Side-chain substitutions in a nanobody directed at a nuclear transport factor 2 family protein

A site that combines helical surface with an exposed strand asks a binder to cover nonpolar side chains while satisfying backbone polar groups and nearby charges. Here a 125-residue nanobody faces that problem on a nuclear transport factor 2 family protein from Chitinophagaceae. All structures and binding outcomes are computed, and none comes from an experiment.

Target sequence: MNKRNAELQSIKNTITLYIGGIYTGDIEMLRKAFHPKAMMYGTSPDNVTIVEIEGLYNFVASHKPLSETGEPHYCFISSIQYAGNAASVEMIGESAYGNDYTNYFQLLKIDGKWVIASKSYNATASKP

Starting nanobody: QVQLVESGGGSVQAGGSLRLSCAASGSILNFAMVGWFRQAPGKEREGVAALFPVPGKAYYADSVKGRFTVSLDNAKNTVYLQMNSLKPEDTALYYCAAKDVDNYRSGFFTNYDYWGQGTQVTVSA

Backbone model:
């Protein structure tokens, strides 16, 4: 009911679409989470990735879903901040695809809906 | 404080139907997942169905696929389990459970944070 709490929950609902989309390999859930023009920026020890978000969809589509492989998918939202129609979300400890990710999401509220306009991340290989 | 309360259990003849309800103390959309579980006497608790409330997509255990359906009424903060073509093997105490978004751990039927007290379903031959 509180406007601030409602906005925070709406931002979390968008993050839930990302979480479920990755875990189940559901590209339509991911398309609901991200703006069509969203970008993804990633670093790992030897690589930098800068791609349109379609690159994420192609990656997810080319792998067995985590829900089928039995691979864990863990995520911790450490921070949500917003002002007006702009927000940021920090999500740490995402383990997926043999890597650990720290993710920074930038969101916009467009036509009454929060969508991810940008995802940046750092990836390291998961330790056993 | 998160509270989940199941209702709608009862006794029914094989082939019959029941609808269970899971009423939450707050919006169902606040959860990353809601799950239905059951535990028959002398058996381990097993997952029956899992729901992503956003966007309302559900997944089912093989043993209930085609017979059970999950639905959501967000205005009532309630998740339903419609159980059709019931068999004696469906006899169990049925639980509703939910996962937080903030500290998400995967598994359709593992790593649930909040649990109801259960409602009994008894299916006679």
């Amino acid at each position: 009911m509180n406007k601030r709490n409602a906005e925070l929950q709406s931002i979390k609902n968008t993050i839930t679409l990302y979480i479920g989309g990755i875990y189940t390999g559901d590209i339509e859930m991911l398309r609901k989470a991200f703006h069509p023009k969203a970008m993804m920026y990633g670093t790992s020890p030897d690589n930098v990735t800068i791609v349109e978000i379609e690159g994420l969809y192609n990656f997810v589509a080319s792998h067995k879903p985590l829900s089928e492989t039995g691979e864990p998918h863990y995520c911790f939202i450490s921070s949500i901040q917003y002002a007006g129609n702009a927000a940021s979300v920090e999500m740490i400890g995402e383990s997926a695809y043999g890597n650990d990710y720290t993710n920074y999401f930038q969101l916009l509220k467009i036509d009454g809906k929060w969508v991810i306009a940008s995802k940046s991340y750092n990836a390291t290989a998961s330790k056993p | 404080q998160v509270q989940l309360v199941e209702s709608g259990g009862g006794s029914v003849q094989a082939g019959g139907s029941l609808r269970l309800s899971c009423a939450a103390s707050g919006s169902i959309l606040n959860f990353a997942m809601v799950g239905w579980f059951r535990q028959a006497p002398g058996k381990e608790r097993e997952g029956v169905a899992a729901l992503f409330p956003v966007p309302g997509k559900a997944y089912y255990a093989d043993s209930v696929k085609g017979r059970f359906t999950v639905s959501l009424d967000n205005a009532k903060n309630t998740v339903y389990l419609q159980m059709n073509s019931l068999k004696p093997e469906d006899t169990a105490l049925y639980y509703c459970a939910a996962k937080d978004v903030d500290n998400y751990r995967s598994g359709f039927f593992t790593n649930y944070d909040y649990w109801g007290q259960g409602t009994q379903v008894t299916v006679s031959a």

Numbering is sequential along each chain and follows no antibody scheme. Every mutation is made in the binder, on the best design so far, called the parent sequence, which changes only where stated.

The first mutant carries p.Ser106Leu in CDR3. The serine rests against target Tyr23 and His73, hydrogen-bonding to the His73 backbone through both its own backbone and its hydroxyl. Predicted affinity relative to the parent sequence falls. Leucine touches target Ile19 instead and loses both bonds, while binder Asp102 loses its backbone bond to target Ile77, suggesting a displaced loop.

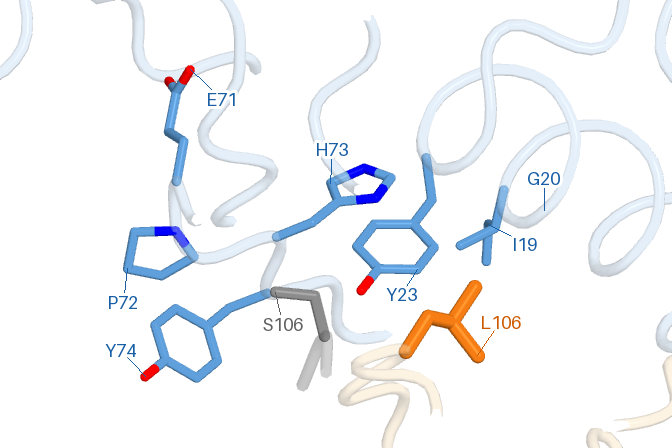
The p.Ser106Leu site, with the old side chain gray, the new one orange and target residues, including Ile19, Tyr23 and His73, blue. Only one of the repeated predictions is pictured each time, with dashes for its possible hydrogen bonds; the text counts only contacts that most of the models share.

In CDR3, p.Asn103Asp places a charge on a residue lying against target Phe76. The mutation leaves modelled binding about where it was. Aspartate keeps the contact, probably because its shape resembles that of asparagine.

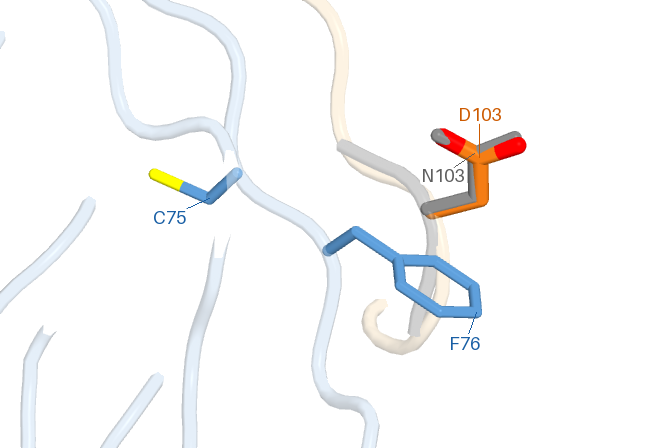
p.Asn103Asp beside target Cys75 and Phe76.

The mutation p.Tyr104Phe removes the hydroxyl from a CDR3 residue that touches target Ile19 and Cys75 and pairs with the Cys75 backbone. This mutant is predicted to bind better and becomes the parent sequence. Phenylalanine retains the Ile19 contact and backbone bond, though not the Cys75 packing, and binder Phe108 gains a backbone hydrogen bond to target Tyr23. A nonpolar ring may be cheaper to bury here.

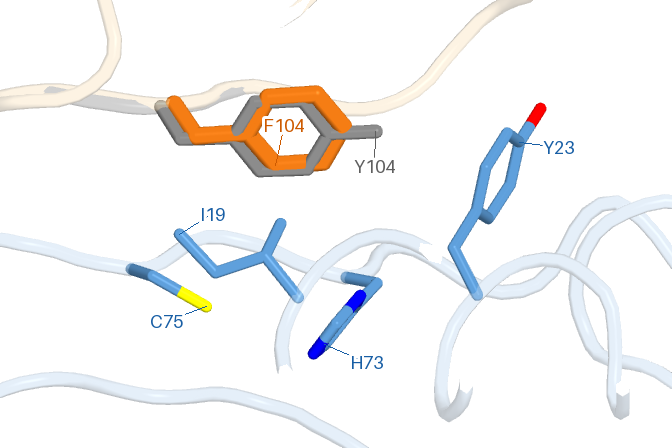
p.Tyr104Phe among target Ile19, Tyr23, His73 and Cys75.

Next, p.Asn30Tyr in CDR1 and p.Tyr59Lys in CDR2 replace residues touching target Gln9 and Thr24, respectively. With the binder so modified, computed affinity falls. Tyr30 still meets Gln9, whereas Lys59 finds no lasting partner. Losing the Thr24 contact is a plausible cause, but the two effects cannot be separated.

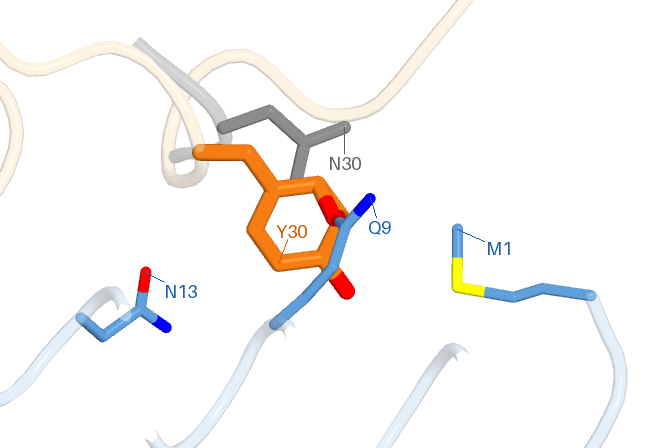
p.Asn30Tyr with target Met1, Gln9 and Asn13.

The pair p.Tyr59Asn and p.Phe108Leu removes two rings from target Thr24; the second, in CDR3, also covers target Tyr23 and Ser67. Together the mutations strongly disfavor predicted binding. Asn59 disengages and Leu108 holds only Tyr23, so the smaller side chains probably leave too much of this patch uncovered.

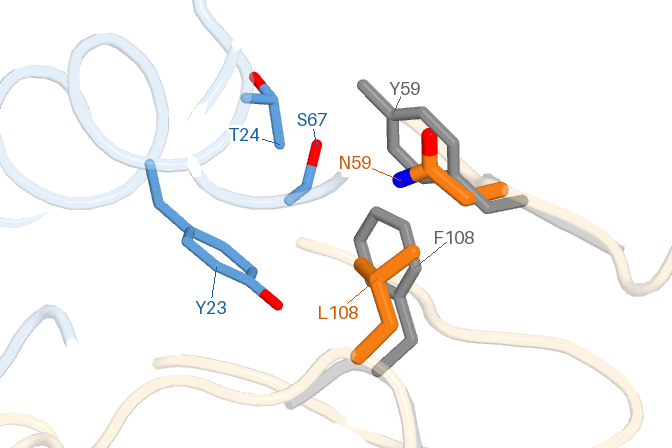
p.Phe108Leu and p.Tyr59Asn near target Tyr23, Thr24 and Ser67.

Another mutant combines p.Asp102Thr and p.Gly107Ala in CDR3. The aspartate forms a salt bridge with target Lys12 and pairs with the Ile77 backbone, while the glycine backbone bonds to target Tyr23. Expected affinity drops below that of the parent sequence. The Ile77 pairing survives, but the salt bridge disappears, as do the bonds from binder positions 107 and 108 to Tyr23. Either loss could contribute.

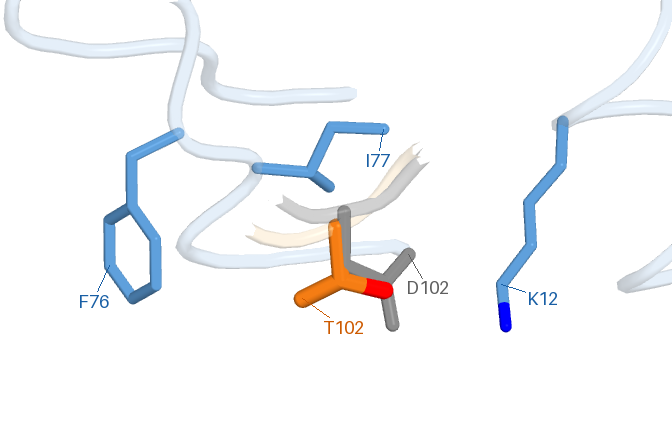
p.Asp102Thr with target Lys12, Phe76 and Ile77.

The same p.Asp102Thr mutation opposite target Lys12 is then paired with p.Tyr59Trp, which enlarges the ring on target Thr24. This combination impairs modelled binding. Tryptophan keeps the Thr24 contact, and threonine adds packing against target Ile77. The missing salt bridge, common to both Thr102 mutants, is a likely cause, although the mutation is never examined alone.

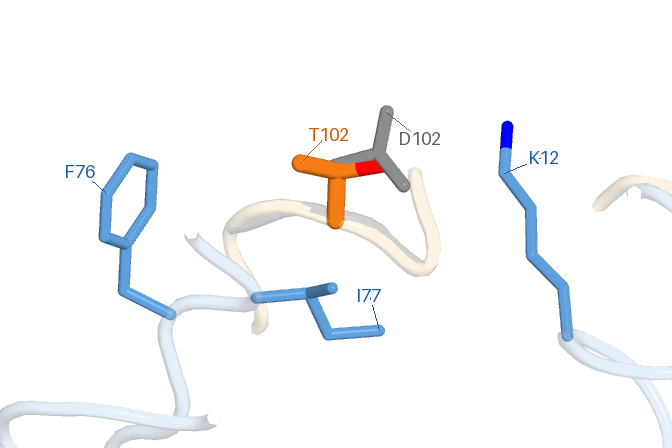
p.Asp102Thr in this mutant, beside target Lys12, Phe76 and Ile77.

Alone, p.Gly107Thr adds a branched side chain where the binder backbone bonds to target Tyr23. The mutant is predicted to bind far worse and is dropped. Threonine only grazes Tyr23, and positions 107 and 108 both lose their backbone bonds to it. The loop may need glycine's small size or conformational freedom.

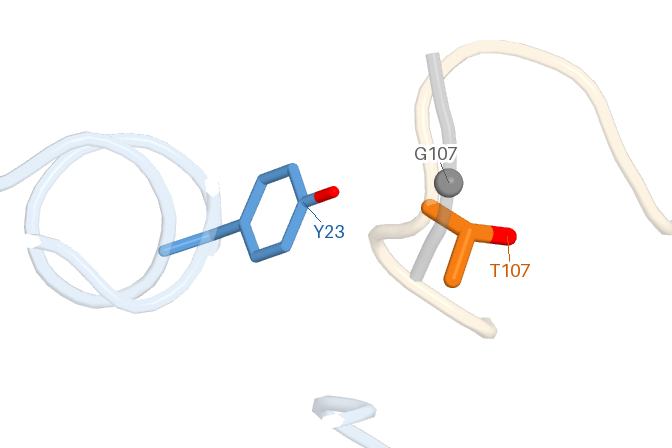
p.Gly107Thr next to target Tyr23.

The mutations p.Phe52Gln and p.Phe108Val replace the CDR2 ring on target Gly20, Thr24 and Met29 and the CDR3 ring on target Tyr23, Thr24 and Ser67. Through these changes, computed affinity falls steeply. The complex cannot be modelled reliably, so no new contacts can be assigned; removing two hydrophobic anchors may leave too little to position the binder.

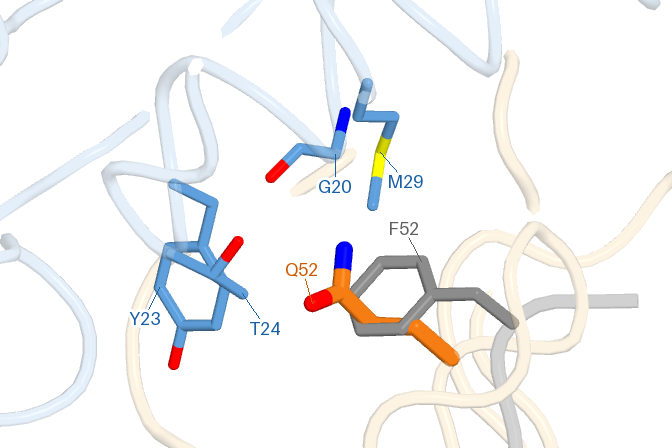
p.Phe52Gln with target Gly20, Tyr23, Thr24 and Met29.

With p.Phe52Thr, only the ring over target Gly20, Thr24 and Met29 is exchanged. This mutation greatly disfavors predicted binding. Threonine makes no persistent contact. Since Gly20 has no side chain, the helix probably offers a hollow that a broad ring fills and threonine cannot reach.

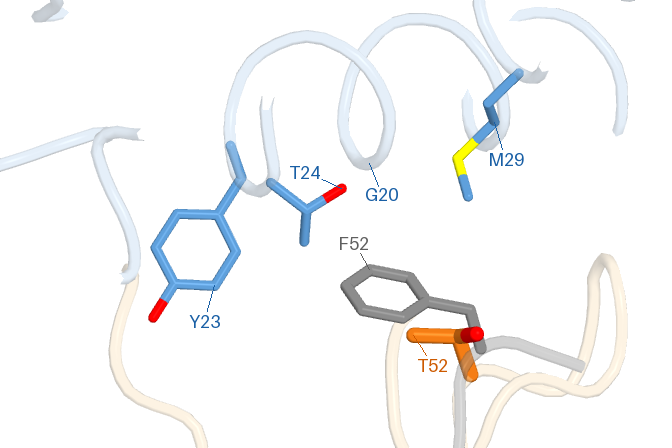
p.Phe52Thr facing target Gly20, Tyr23, Thr24 and Met29.

At the same position, p.Phe52Asn offers those target residues a small amide in place of the ring. Modelled affinity relative to the parent sequence falls sharply. Asparagine also fails to engage, and a new contact between binder Lys57 and target Met29 apparently cannot replace the lost nonpolar bulk.

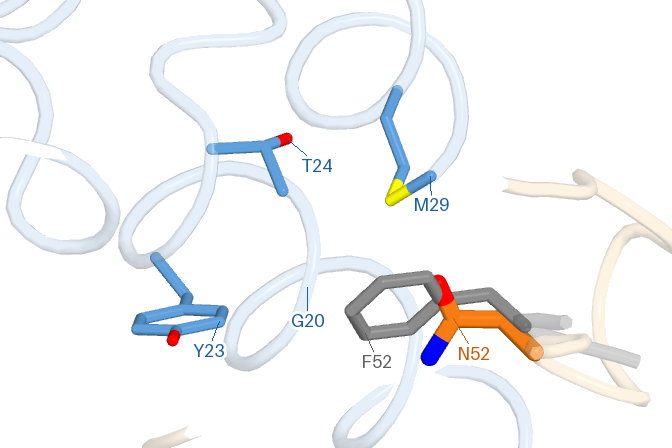
p.Phe52Asn facing target Gly20, Tyr23, Thr24 and Met29.

In CDR3, p.Arg105Ser shortens a residue lying on target Tyr74, and p.Gly107Asn replaces the glycine bonded to target Tyr23. The pair weakens predicted binding. Ser105 keeps its contact, while Asn107 merely brushes Tyr23 and target Gly70 through His73. Its backbone bond is lost, as with alanine and threonine, which may explain the decline.

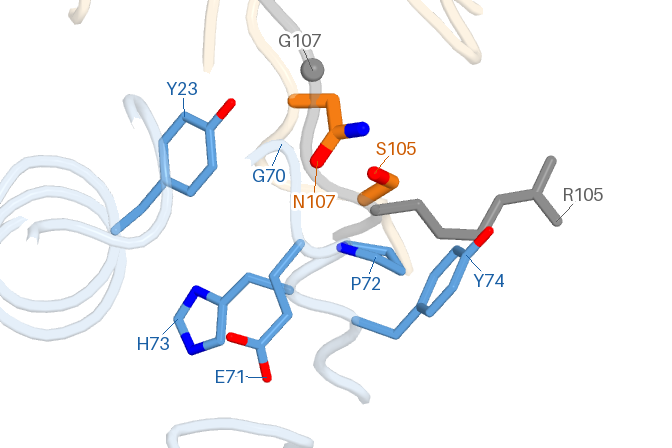
p.Gly107Asn and p.Arg105Ser near target Tyr23 and Gly70 through Tyr74.

The next mutant joins p.Asn30Asp, beside target Gln9, with p.Ser106Tyr, at the serine bonded to target His73. It is expected to bind far worse and is set aside. Asp30 adds a backbone bond to Gln9. Tyr106 keeps the backbone pairing and extends to target Ile19, Leu66 and Cys75, but lacks serine's side-chain bond. That loss or crowding may outweigh the added packing, though Asp30 could share responsibility.

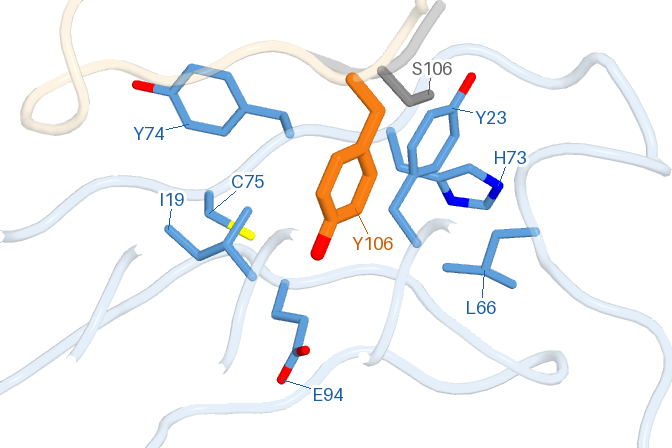
p.Ser106Tyr among target Ile19, Tyr23, Leu66, His73 and Cys75.

The mutations p.Ile28Thr in CDR1 and p.Pro53Thr in CDR2 alter residues with no stable target contact. With these changes, computed affinity rises, and both join Phe104 in the parent sequence. Thr28 remains unengaged and Thr53 only skims target Thr16. Nearby, binder Asn30, Phe52 and Val54 gain contacts with target Lys12, Tyr23 and Thr16, respectively, while Phe52 leaves Thr24 and Phe108 loses its bond to Tyr23. The loops may settle more favorably, but the contacts give no clear explanation and neither mutation can be credited alone.

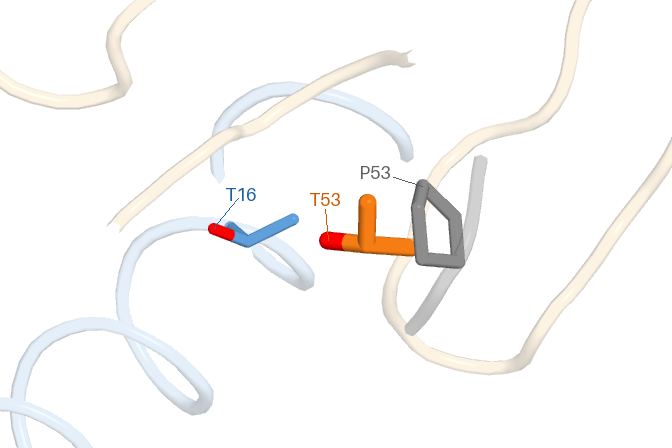
p.Pro53Thr beside target Thr16.

In CDR1, p.Asn30Arg lengthens a residue now touching target Gln9 and Lys12. Its influence on predicted binding is roughly neutral. Arginine scarcely reaches Gln9, suggesting that these contacts contribute little.

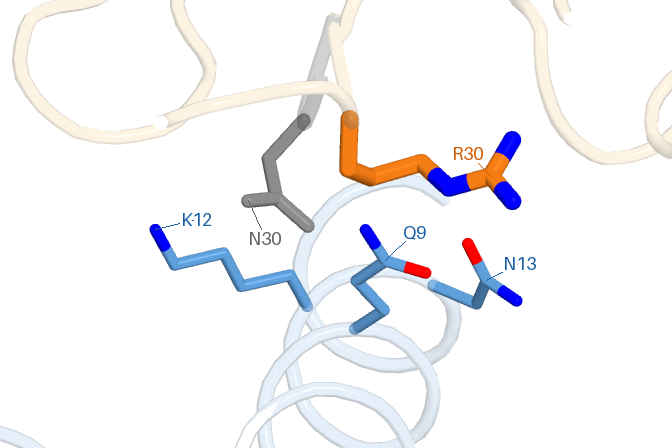
p.Asn30Arg near target Gln9, Lys12 and Asn13.

The pair p.Pro55Asp and p.Phe104Leu changes a CDR2 proline on target Leu17 and Met29 and the ring on target Ile19. Expected affinity falls far below that of the parent sequence. Leu104 preserves the Ile19 contact and the bond to target Cys75, whereas Asp55 gives up the nonpolar contacts and sits near target Asp26. Repulsion and lost packing are plausible causes, although the smaller leucine may also matter.

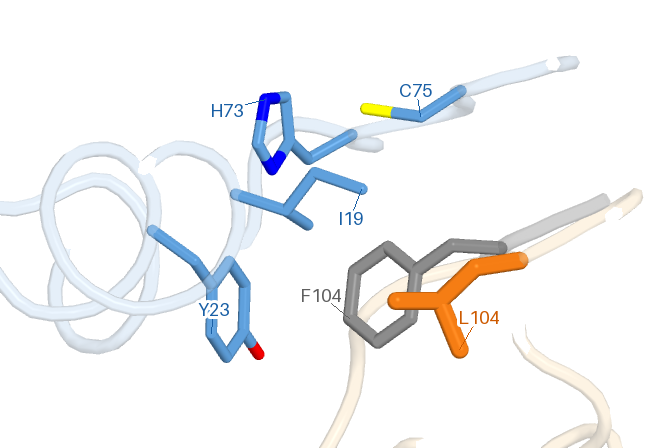
p.Phe104Leu among target Ile19, Tyr23, His73 and Cys75.

The mutation p.Phe108Tyr adds a hydroxyl to the ring on target Tyr23, Thr24 and Ser67. It does not appreciably move modelled binding and is not retained. Tyrosine keeps Tyr23 and Ser67 while binder Phe52 takes over Thr24, an exchange that may balance out.

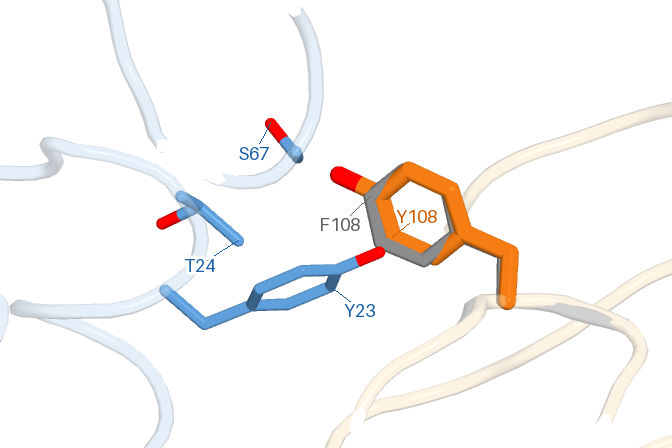
p.Phe108Tyr with target Tyr23, Thr24 and Ser67.

The best design overall carries p.Ile28Thr, p.Pro53Thr and p.Tyr104Phe. It is predicted to bind far better than the starting nanobody, with a confidently modelled interface.

Final sequence: QVQLVESGGGSVQAGGSLRLSCAASGSTLNFAMVGWFRQAPGKEREGVAALFTVPGKAYYADSVKGRFTVSLDNAKNTVYLQMNSLKPEDTALYYCAAKDVDNFRSGFFTNYDYWGQGTQVTVSA

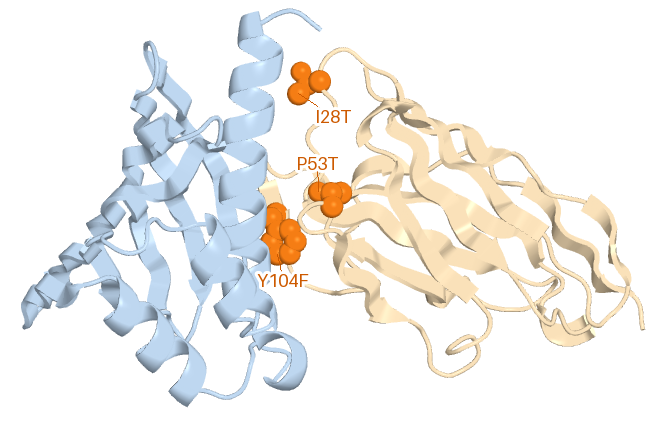
The final complex, with the target pale blue, the binder pale orange and side chains that differ from the start as orange spheres.

Against this target, the predictions favor nonpolar cover for the helices: binder Phe52 over target Gly20 and Met29, Val54 and Pro55 on target Leu17, phenylalanine in preference to tyrosine at 104 against target Ile19, and either ring at 108 against target Tyr23. They also favor a CDR3 whose backbone pairs with target His73, Cys75 and Ile77, with serine at 106 and glycine at 107. Binder Asp102 and Lys57 complement target Lys12 and Asp26, though neither salt bridge is tested in isolation. Threonines at binder positions 28 and 53 help as a pair, while Arg30 and Asp103 are tolerated. The predictions argue against small polar residues at 52, bulk at 106 and side chains at 107 and, less certainly because the mutations come in pairs, against an acid at 55, a neutral residue at 102 or loss of the ring at 108.